Designing a Helical Minibinder Against a Cupin Domain Protein

The surface patch considered here poses a problem of mixed charge. Acidic and basic side chains sit close together on its strands and loops, so a binder side chain that attracts one neighbour may repel the next. Between them lie a few nonpolar residues and exposed backbone groups that can hydrogen bond. A binder has to match all of these at once.

The target is a Cupin 2 conserved barrel domain protein from Bacillota, and the binder is a minibinder of 87 residues. No design in these notes was ever made or assayed; the structures and the effects on binding are all computed.

Target sequence: MISRGSEMFKEIKEQMRGGKGSVEITHILKQDEINGKARLIAKVSLNPGCSIGWHEHVNEEEIYYIIRGKALVDDNGEKHELNPGDASLTVGGKFHSIENIGDDVLEFVAIILLYV
Starting binder sequence: GPPSPAELEAMFRRYVREVRELIRAGSSDADLERMDRLYEQLMRLTREAAAQARSPKERNDYDDIYKRAQGRRLLLQQYIRRLRRQQ

Modelled complex:
Amino acid sequence: MISRGSEMFKEIKEQMRGGKGSVEITHILKQDEINGKARLIAKVSLNPGCSIGWHEHVNEEEIYYIIRGKALVDDNGEKHELNPGDASLTVGGKFHSIENIGDDVLEFVAIILLYV
Amino acid sequence: GPPSPAELEAMFRRYVREVRELIRAGSSDADLERMDRLYEQLMRLTREAAAQARSPKERNDYDDIYKRAQGRRLLLQQYIRRLRRQQ
Repeated sequence: MISRGSEMFKEIKEQMRGGKGSVEITHILKQDEINGKARLIAKVSLNPGCSIGWHEHVNEEEIYYIIRGKALVDDNGEKHELNPGDASLTVGGKFHSIENIGDDVLEFVAIILLYV
Repeated sequence: GPPSPAELEAMFRRYVREVRELIRAGSSDADLERMDRLYEQLMRLTREAAAQARSPKERNDYDDIYKRAQGRRLLLQQYIRRLRRQQ
């Protein structure tokens, strides 16, 4: 199976998880196209100052991999600046948030893996 | 009125726990099929509640629960299919 960038499903969330502004989610694969134990494989885009607010993962974990821009990630109470090529992992039972603190668009890959 | 995000979240967390316990116990197809129907009901209730959401935040909370339930249901359905092939 091939997923073409021009045909990927996009959605826009306002104030996602109580964050600031808009979040664009480009589903690299839709949930029903994923055969492994994952529910999200997406590219996420945030304009400057936009964020995904503080939230918990339940019996799952989330990976952010930064492609472009500069992020401030609050990883369960520890704040880190992430640049392109950096990644974070938030395990089940933990909280996190992400904000675009740069002057250009922030793009990252988000992957959510489900525990059994 | 429709269930709150907190009430639907509690249902979601209970169903995730119940499925895990059923799998660990080696439970029957019938028990697992019941959980599949409970996930379907949760998704329907959540979609209906989202349609009446009073703010973007509340709608996003419902949408989040819906997508998490959908992911769990797909995983459960894959597990049930594997069990049937082994029988």

The binder used its first and third helices. In the starting model, Arg13 on helix 1 formed a salt bridge with target Glu56 and lay against Val58. On helix 3, Asp64 paired with target Arg17, Lys67 with Glu11, and Asp63 with Lys13. Further along, Arg72 and Leu75 reached the nonpolar edge at target Leu114. Each design below was compared with the best sequence so far, called the parent sequence.

The first design carried R13Q/V16I/R20K, all on helix 1, and was predicted to be neutral, so the parent sequence was kept. Arg13 lost its salt bridge with target Glu56 and its contact with Val58, and Gln13 only grazed Asn59. Ile16 also touched Asn59 more lightly than Val16 had, while Lys20 gained a hydrogen bond to that same residue. Perhaps the new bond offset the lost contacts, but the three changes were not separated.

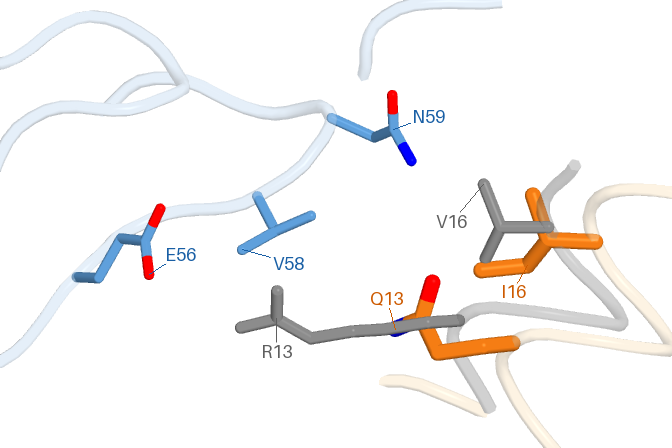
Close-up of R13Q and V16I, with the old side chains in gray, the new ones in orange, and target residues Glu56, Val58 and Asn59 in blue. Each close-up shows one of several predicted models, with close polar atoms joined by dashes; only those that persist from model to model count as bonds in the text.

The next design combined R13Q/N60Q/K67R and was predicted to bind far worse; the parent sequence stayed. Besides the Arg13 contacts, the parent had a hydrogen bond from the Asn60 side chain to the backbone of target Glu14. Its Lys67 paired with Glu11 but sat near the like charge of Lys13. The model found no reliable placement for the new binder, so there were no new contacts to compare, and the loss cannot be assigned to one substitution.

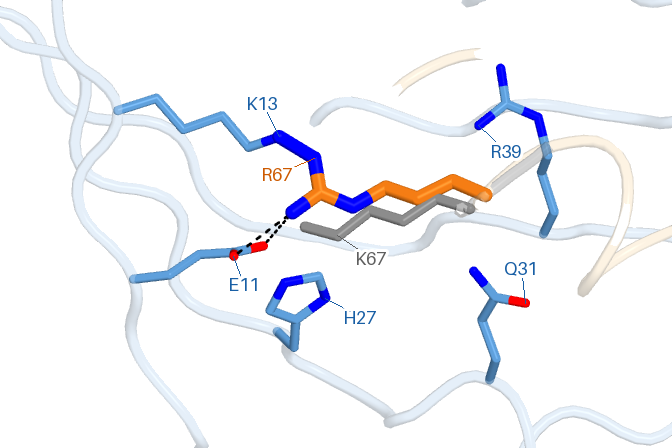
Close-up of K67R, with target residues Glu11, Lys13, His27, Gln31 and Arg39.

E9A/Q70G/R72Y came next and was expected to hurt binding badly, so it was not carried forward. Glu9 had made only slight contact with target Val58. Gln70 lay against Gln31, and the Arg72 side chain hydrogen bonded to the backbone of Asn59 and Tyr115 while resting on Leu114. Again the modelled complex was too uncertain to show what replaced these contacts. One plausible factor is glycine at position 70, since glycine tends to loosen a helix.

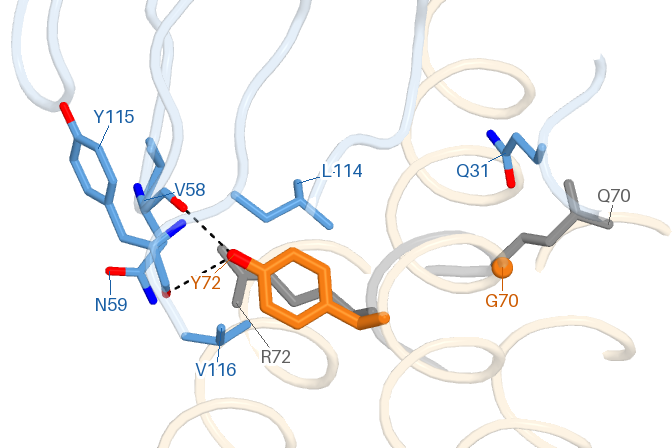
Close-up of R72Y and Q70G, with target residues Gln31, Val58, Asn59, Leu114, Tyr115 and Val116.

The design with P56Y/N60Y/D64I, all on helix 3, was also much less likely to bind, by the model, and the parent sequence was retained. Pro56 had touched target Glu14 and Gln15 lightly, Asn60 had bonded to the backbone of Glu14, and Asp64 had paired with Arg17. No trustworthy pose emerged. Isoleucine cannot pair with an arginine, which may have contributed, but two bulky tyrosines arrived at the same time.

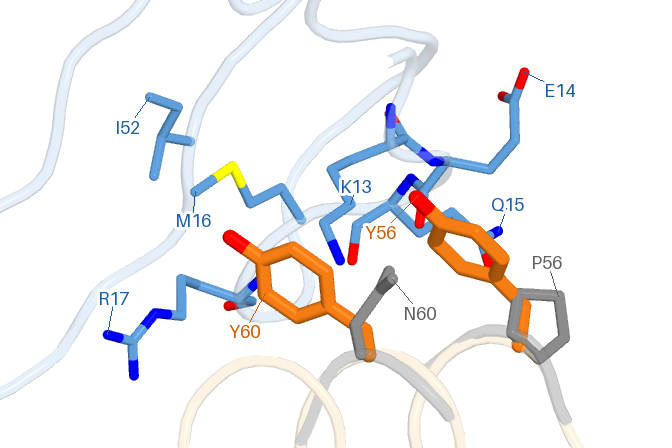
Close-up of N60Y and P56Y, laid onto the earlier design's pose, with target residues Lys13, Glu14, Gln15, Met16, Arg17 and Ile52.

K67E was tested alone, and this substitution was predicted to boost binding; it was carried forward. Lys67 had paired with target Glu11 and crowded Lys13. Glu67 reversed the arrangement, pairing with Lys13 and sitting near the like charge of Glu11, while its backbone kept a hydrogen bond to Gln31. Elsewhere, Arg20 gained a hydrogen bond to target Asn59, but Asp63 lost its salt bridge with Lys13. One salt bridge replaced another, so the inference is modest: negative charge seems to suit this spot better than positive.

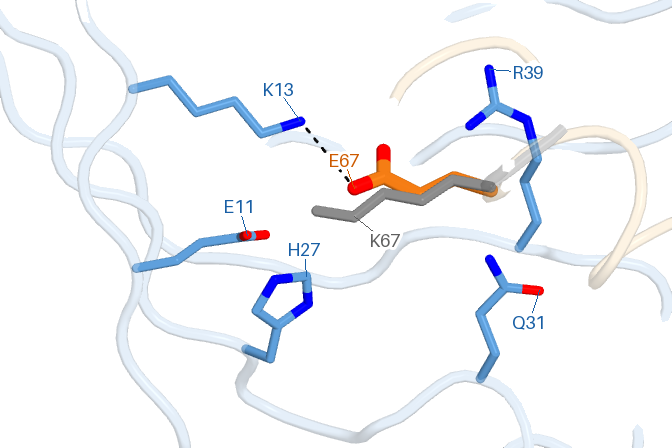
Close-up of K67E, with target residues Glu11, Lys13, His27, Gln31 and Arg39.

From that parent sequence, N60S/R72Q was predicted to diminish binding and was set aside. The Ser60 side chain bonded to the backbone of target Arg17 instead of Glu14. Gln72 formed a hydrogen bond with Asn59 but gave up the Arg72 bonds to the backbone of Asn59 and Tyr115, along with its contact with Leu114. Hydrogen bonds to Gln31 from Gln70 and Gly71 also disappeared. The shorter, uncharged Gln72 may have left the nonpolar edge less well covered.

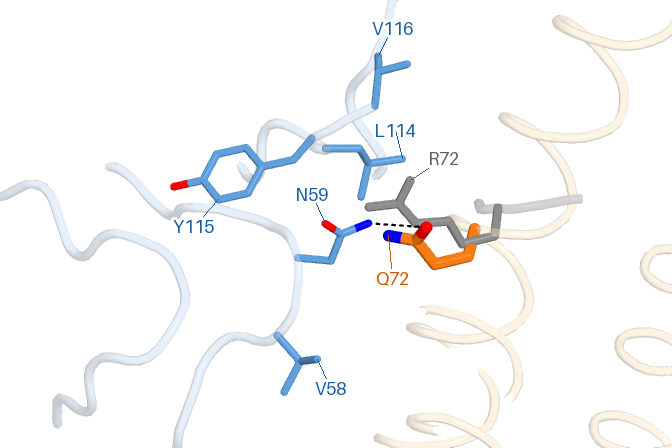
Close-up of R72Q, with target residues Val58, Asn59, Leu114, Tyr115 and Val116.

The same pair was then joined by a third substitution, giving N60S/R72Q/L75V, which was predicted to bind better than the parent sequence and replaced it. Ser60 now made only light contacts. Gln72 hydrogen bonded to both the side chain and the backbone of target Asn59, and Val75 touched Lys37, Leu114 and Val116, where Leu75 had reached only Lys37. Since L75V was the sole difference from the previous design, it accounts for the predicted reversal in this setting. A smaller branched side chain may simply fit this nonpolar edge better.

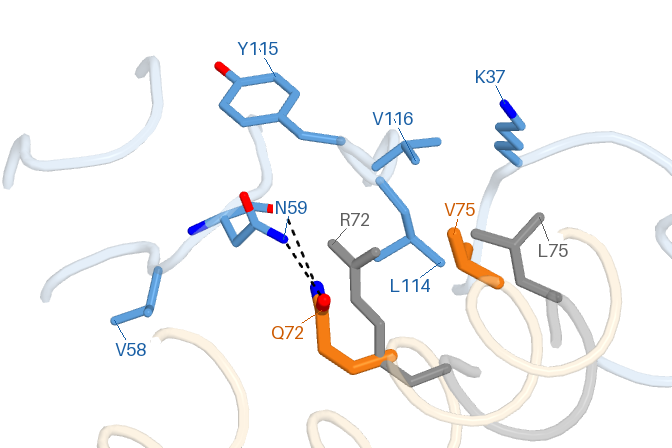
Close-up of R72Q and L75V, with target residues Lys37, Val58, Asn59, Leu114, Tyr115 and Val116.

D61Y/I65V/R68Q followed, again on helix 3, and was predicted to be beneficial; all three substitutions were carried forward. Asp61 had only brushed target Arg17, whereas Tyr61 lay against it and its side chain hydrogen bonded to the backbone of Gly18. Arg68 had been near the like charges of Arg17 and Arg39, and Gln68 removed that clash while keeping light contact. Position 65 had no steady contact with the target before or after. The new tyrosine contacts may explain the gain, but the relief of charge at position 68 could equally have contributed.

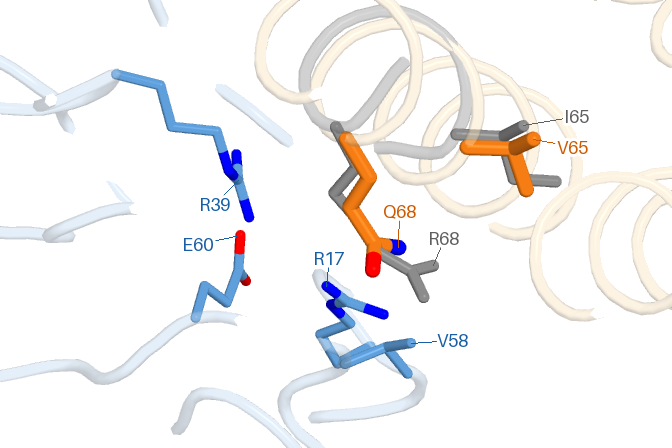
Close-up of R68Q and I65V, with target residues Arg17, Arg39, Val58 and Glu60.

The design with R20Y/D64E was expected to hurt binding severely, and the parent sequence stayed. Tyr20 lost the slight contact that Arg20 had made with target Asn59. Glu64 kept both the salt bridge and the close contact with Arg17, yet Tyr61 lost its bond to the backbone of Gly18. These contacts do not account for so large a predicted loss.

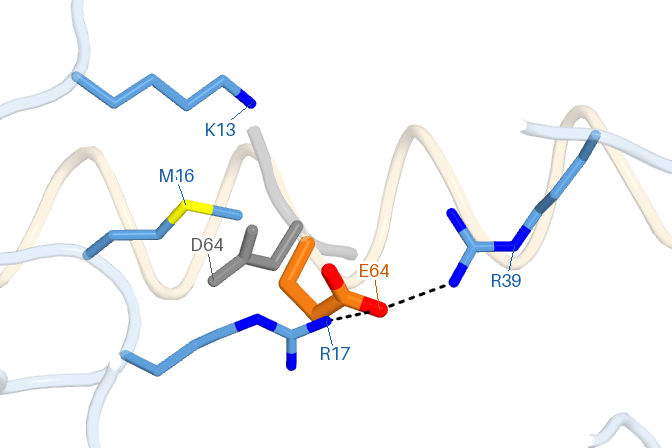
Close-up of D64E, with target residues Lys13, Met16, Arg17 and Arg39.

K57R/D64N was likewise less likely to bind, by the model, and was not adopted. Arg57 touched target Gln15 more lightly than Lys57 had. Asn64 still hydrogen bonded to Arg17, but without a negative charge it could not form the salt bridge. The Tyr61 bond to Gly18 was lost as well. The missing charge is a reasonable suspect, though K57R was present too.

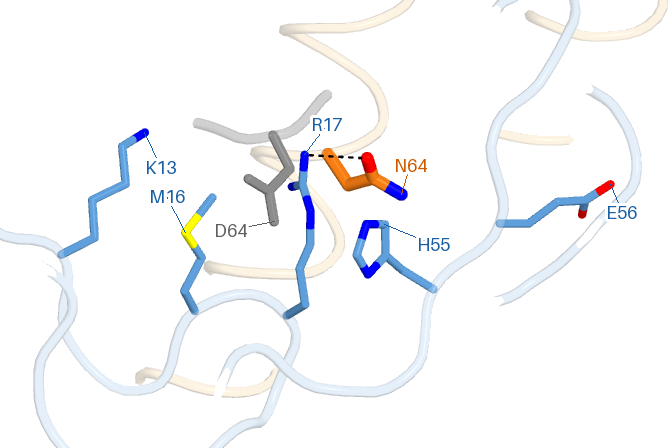
Close-up of D64N, with target residues Lys13, Met16, Arg17, His55 and Glu56.

E67R stood alone as a return to positive charge at position 67, and it was predicted to be deleterious; the parent kept Glu67. Arg67 paired with target Glu11 and sat near the like charge of Lys13, the same pattern Lys67 had shown at the start. With no other substitution involved, this result supports the inference that a negative side chain fits better here.

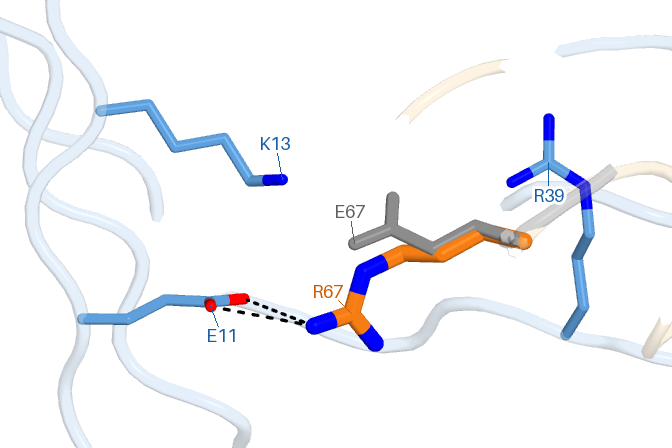
Close-up of E67R, with target residues Glu11, Lys13 and Arg39.

R20K/Q72K/V75T was predicted to bind worse than the parent sequence, which was retained. Lys20 touched target Asn59 as lightly as Arg20 had. Lys72 kept a hydrogen bond to Asn59 and gained one to the backbone of Tyr115, but lost its bond to the Asn59 backbone. Thr75 held on to Leu114 and let go of Val116. A polar hydroxyl group at this nonpolar edge may have been unfavorable, though the effects of the three substitutions remain tangled.

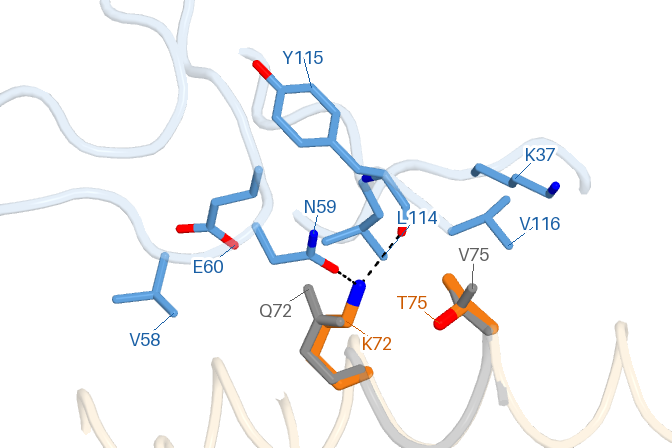
Close-up of Q72K and V75T, with target residues Lys37, Val58, Asn59, Glu60, Leu114, Tyr115 and Val116.

Q78M/R82E, toward the end of helix 3, was expected to help, and both substitutions entered the parent sequence. Gln78 had only skimmed target Asn35 and Lys37, while Met78 lay firmly against Lys37. Arg82 had been close to the like charge of Lys37, and Glu82 had no steady contact with the target. Val75 also regained its contact with Lys37. Removing a repulsive positive charge may have helped, as may the methionine, and the pair was never split.

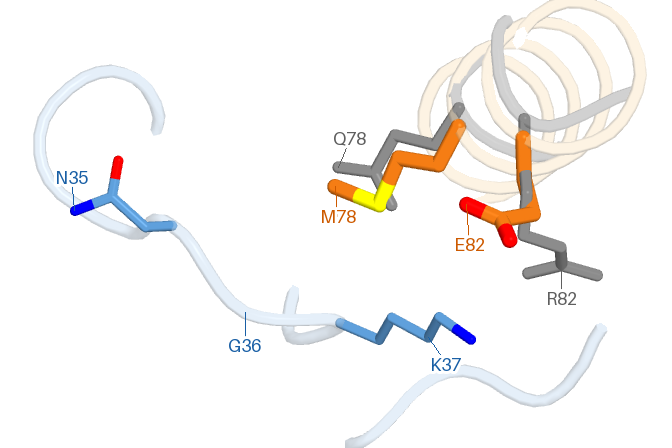
Close-up of Q78M and R82E, with target residues Asn35, Gly36 and Lys37.

The design with P56R/D64E/Q72V was predicted to bind far worse, and the parent sequence did not change. Arg56 still lay against target Glu14. Glu64 shifted its salt bridge from Arg17 to Lys13, while Val72 lost every hydrogen bond to Asn59 and made only slight contact with Leu114 and Val116. Contacts from Phe12, Val16 and Met78 vanished too. Valine's inability to hydrogen bond through its side chain is one likely cost among several possible ones.

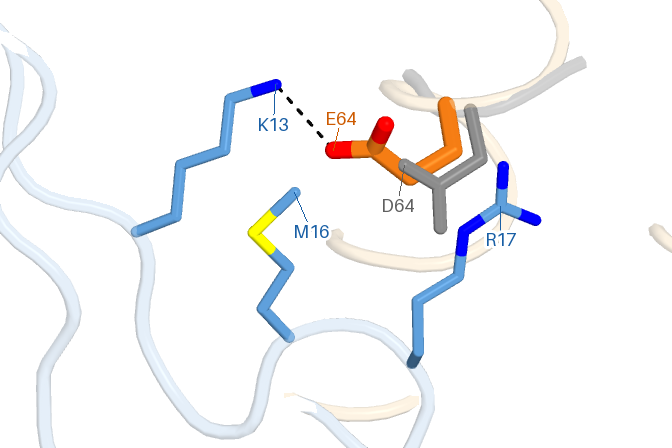
Close-up of D64E, with target residues Lys13, Met16 and Arg17.

R20Q was tried by itself and was predicted to make essentially no difference, so the parent sequence kept Arg20. Both Arg20 and Gln20 hydrogen bonded to target Asn59. That shared polar contact probably explains why the full positive charge was not needed.

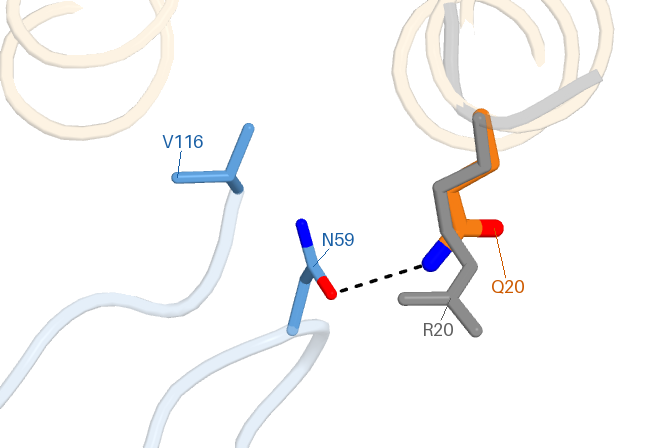
Close-up of R20Q, with target residues Asn59 and Val116.

I23E/E67F/V75A was predicted to be strongly deleterious, leaving the parent sequence in place. Glu23 lost the slight contact that Ile23 had made with target Val116. Phe67 could no longer pair with Lys13 and only touched it and Arg39 in passing. Ala75 kept Leu114 but lost Lys37 and Val116, as might be expected of such a small side chain. The damage cannot be divided among the three.

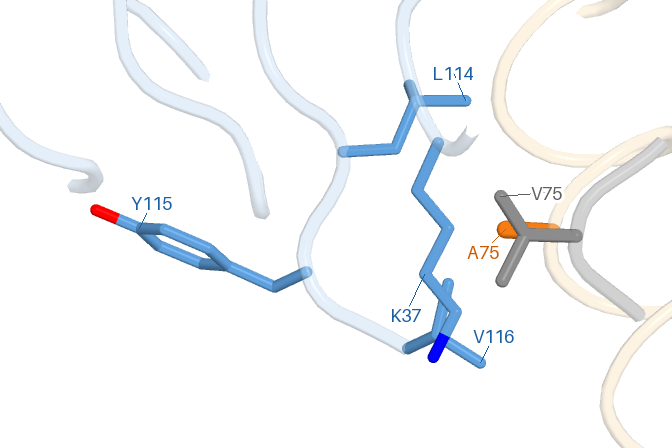
Close-up of V75A, with target residues Lys37, Leu114, Tyr115 and Val116.

R13T/D64Y was also much less likely to bind, by the model, and was not carried forward. Thr13 had no steady contact with the target, so the salt bridge with Glu56 was gone. Tyr64 lay against Arg17 and His55 and hydrogen bonded to His57 and the backbone of Glu56, but it could not replace Asp64's salt bridge with Arg17. Two lost charge pairs may have outweighed the new contacts.

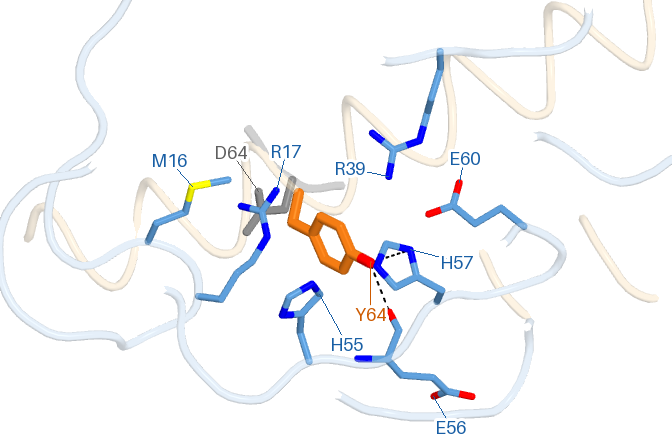
Close-up of D64Y, with target residues Met16, Arg17, Arg39, His55, Glu56, His57 and Glu60.

The best design overall was therefore the parent sequence that already held Q78M/R82E. It was predicted to bind far better than the starting design, with a confidently modelled interface.

Final binder sequence: GPPSPAELEAMFRRYVREVRELIRAGSSDADLERMDRLYEQLMRLTREAAAQARSPKERSYYDDVYEQAQGQRLVLQMYIRELRRQQ

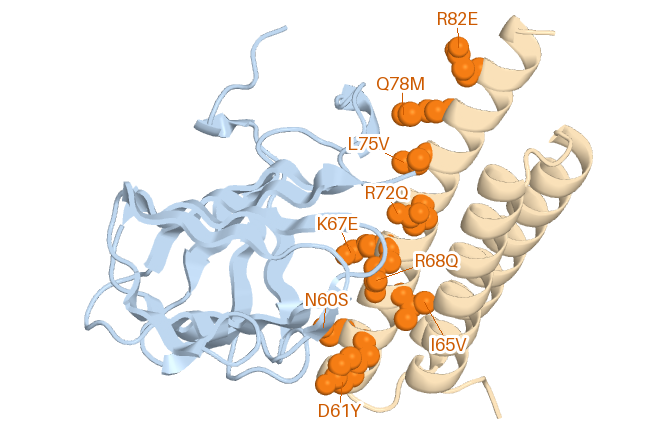
The whole final complex, with the target in pale blue, the binder in pale orange, and the side chains that differ from the start shown as orange spheres.

What does this target want from a binder? The predictions favor a helix 3 whose charges are matched to their nearest neighbours. Position 67 gives the clearest lesson: glutamate, facing target Lys13, was favored over lysine and arginine in single substitutions. Position 64 is best left as aspartate, opposite Arg17. Glutamate, asparagine, isoleucine and tyrosine all appeared there in losing designs, though never alone.

At the nonpolar edge formed by Leu114 and Val116, the predictions favor valine at position 75. It was preferred to leucine in a direct comparison, while threonine and alanine appeared only in losing combinations. Next to it, glutamine at position 72 suits Asn59 when valine is at 75; tyrosine, lysine and valine at 72 all came in designs that lost. Tyrosine at 61, glutamine at 68, methionine at 78 and glutamate at 82 arrived in winning groups, so their separate worth is unknown. On helix 1, position 20 seems to need only a polar side chain that can reach Asn59, while the value of Arg13's salt bridge with Glu56 remains unsettled.

The main things to avoid are positive charge beside Lys13 and, more tentatively, beside Arg17, Arg39 or Lys37, and polar or undersized side chains at position 75. New contacts alone are a poor guide: tyrosine at 64 gained several, and its design was still predicted to bind far worse.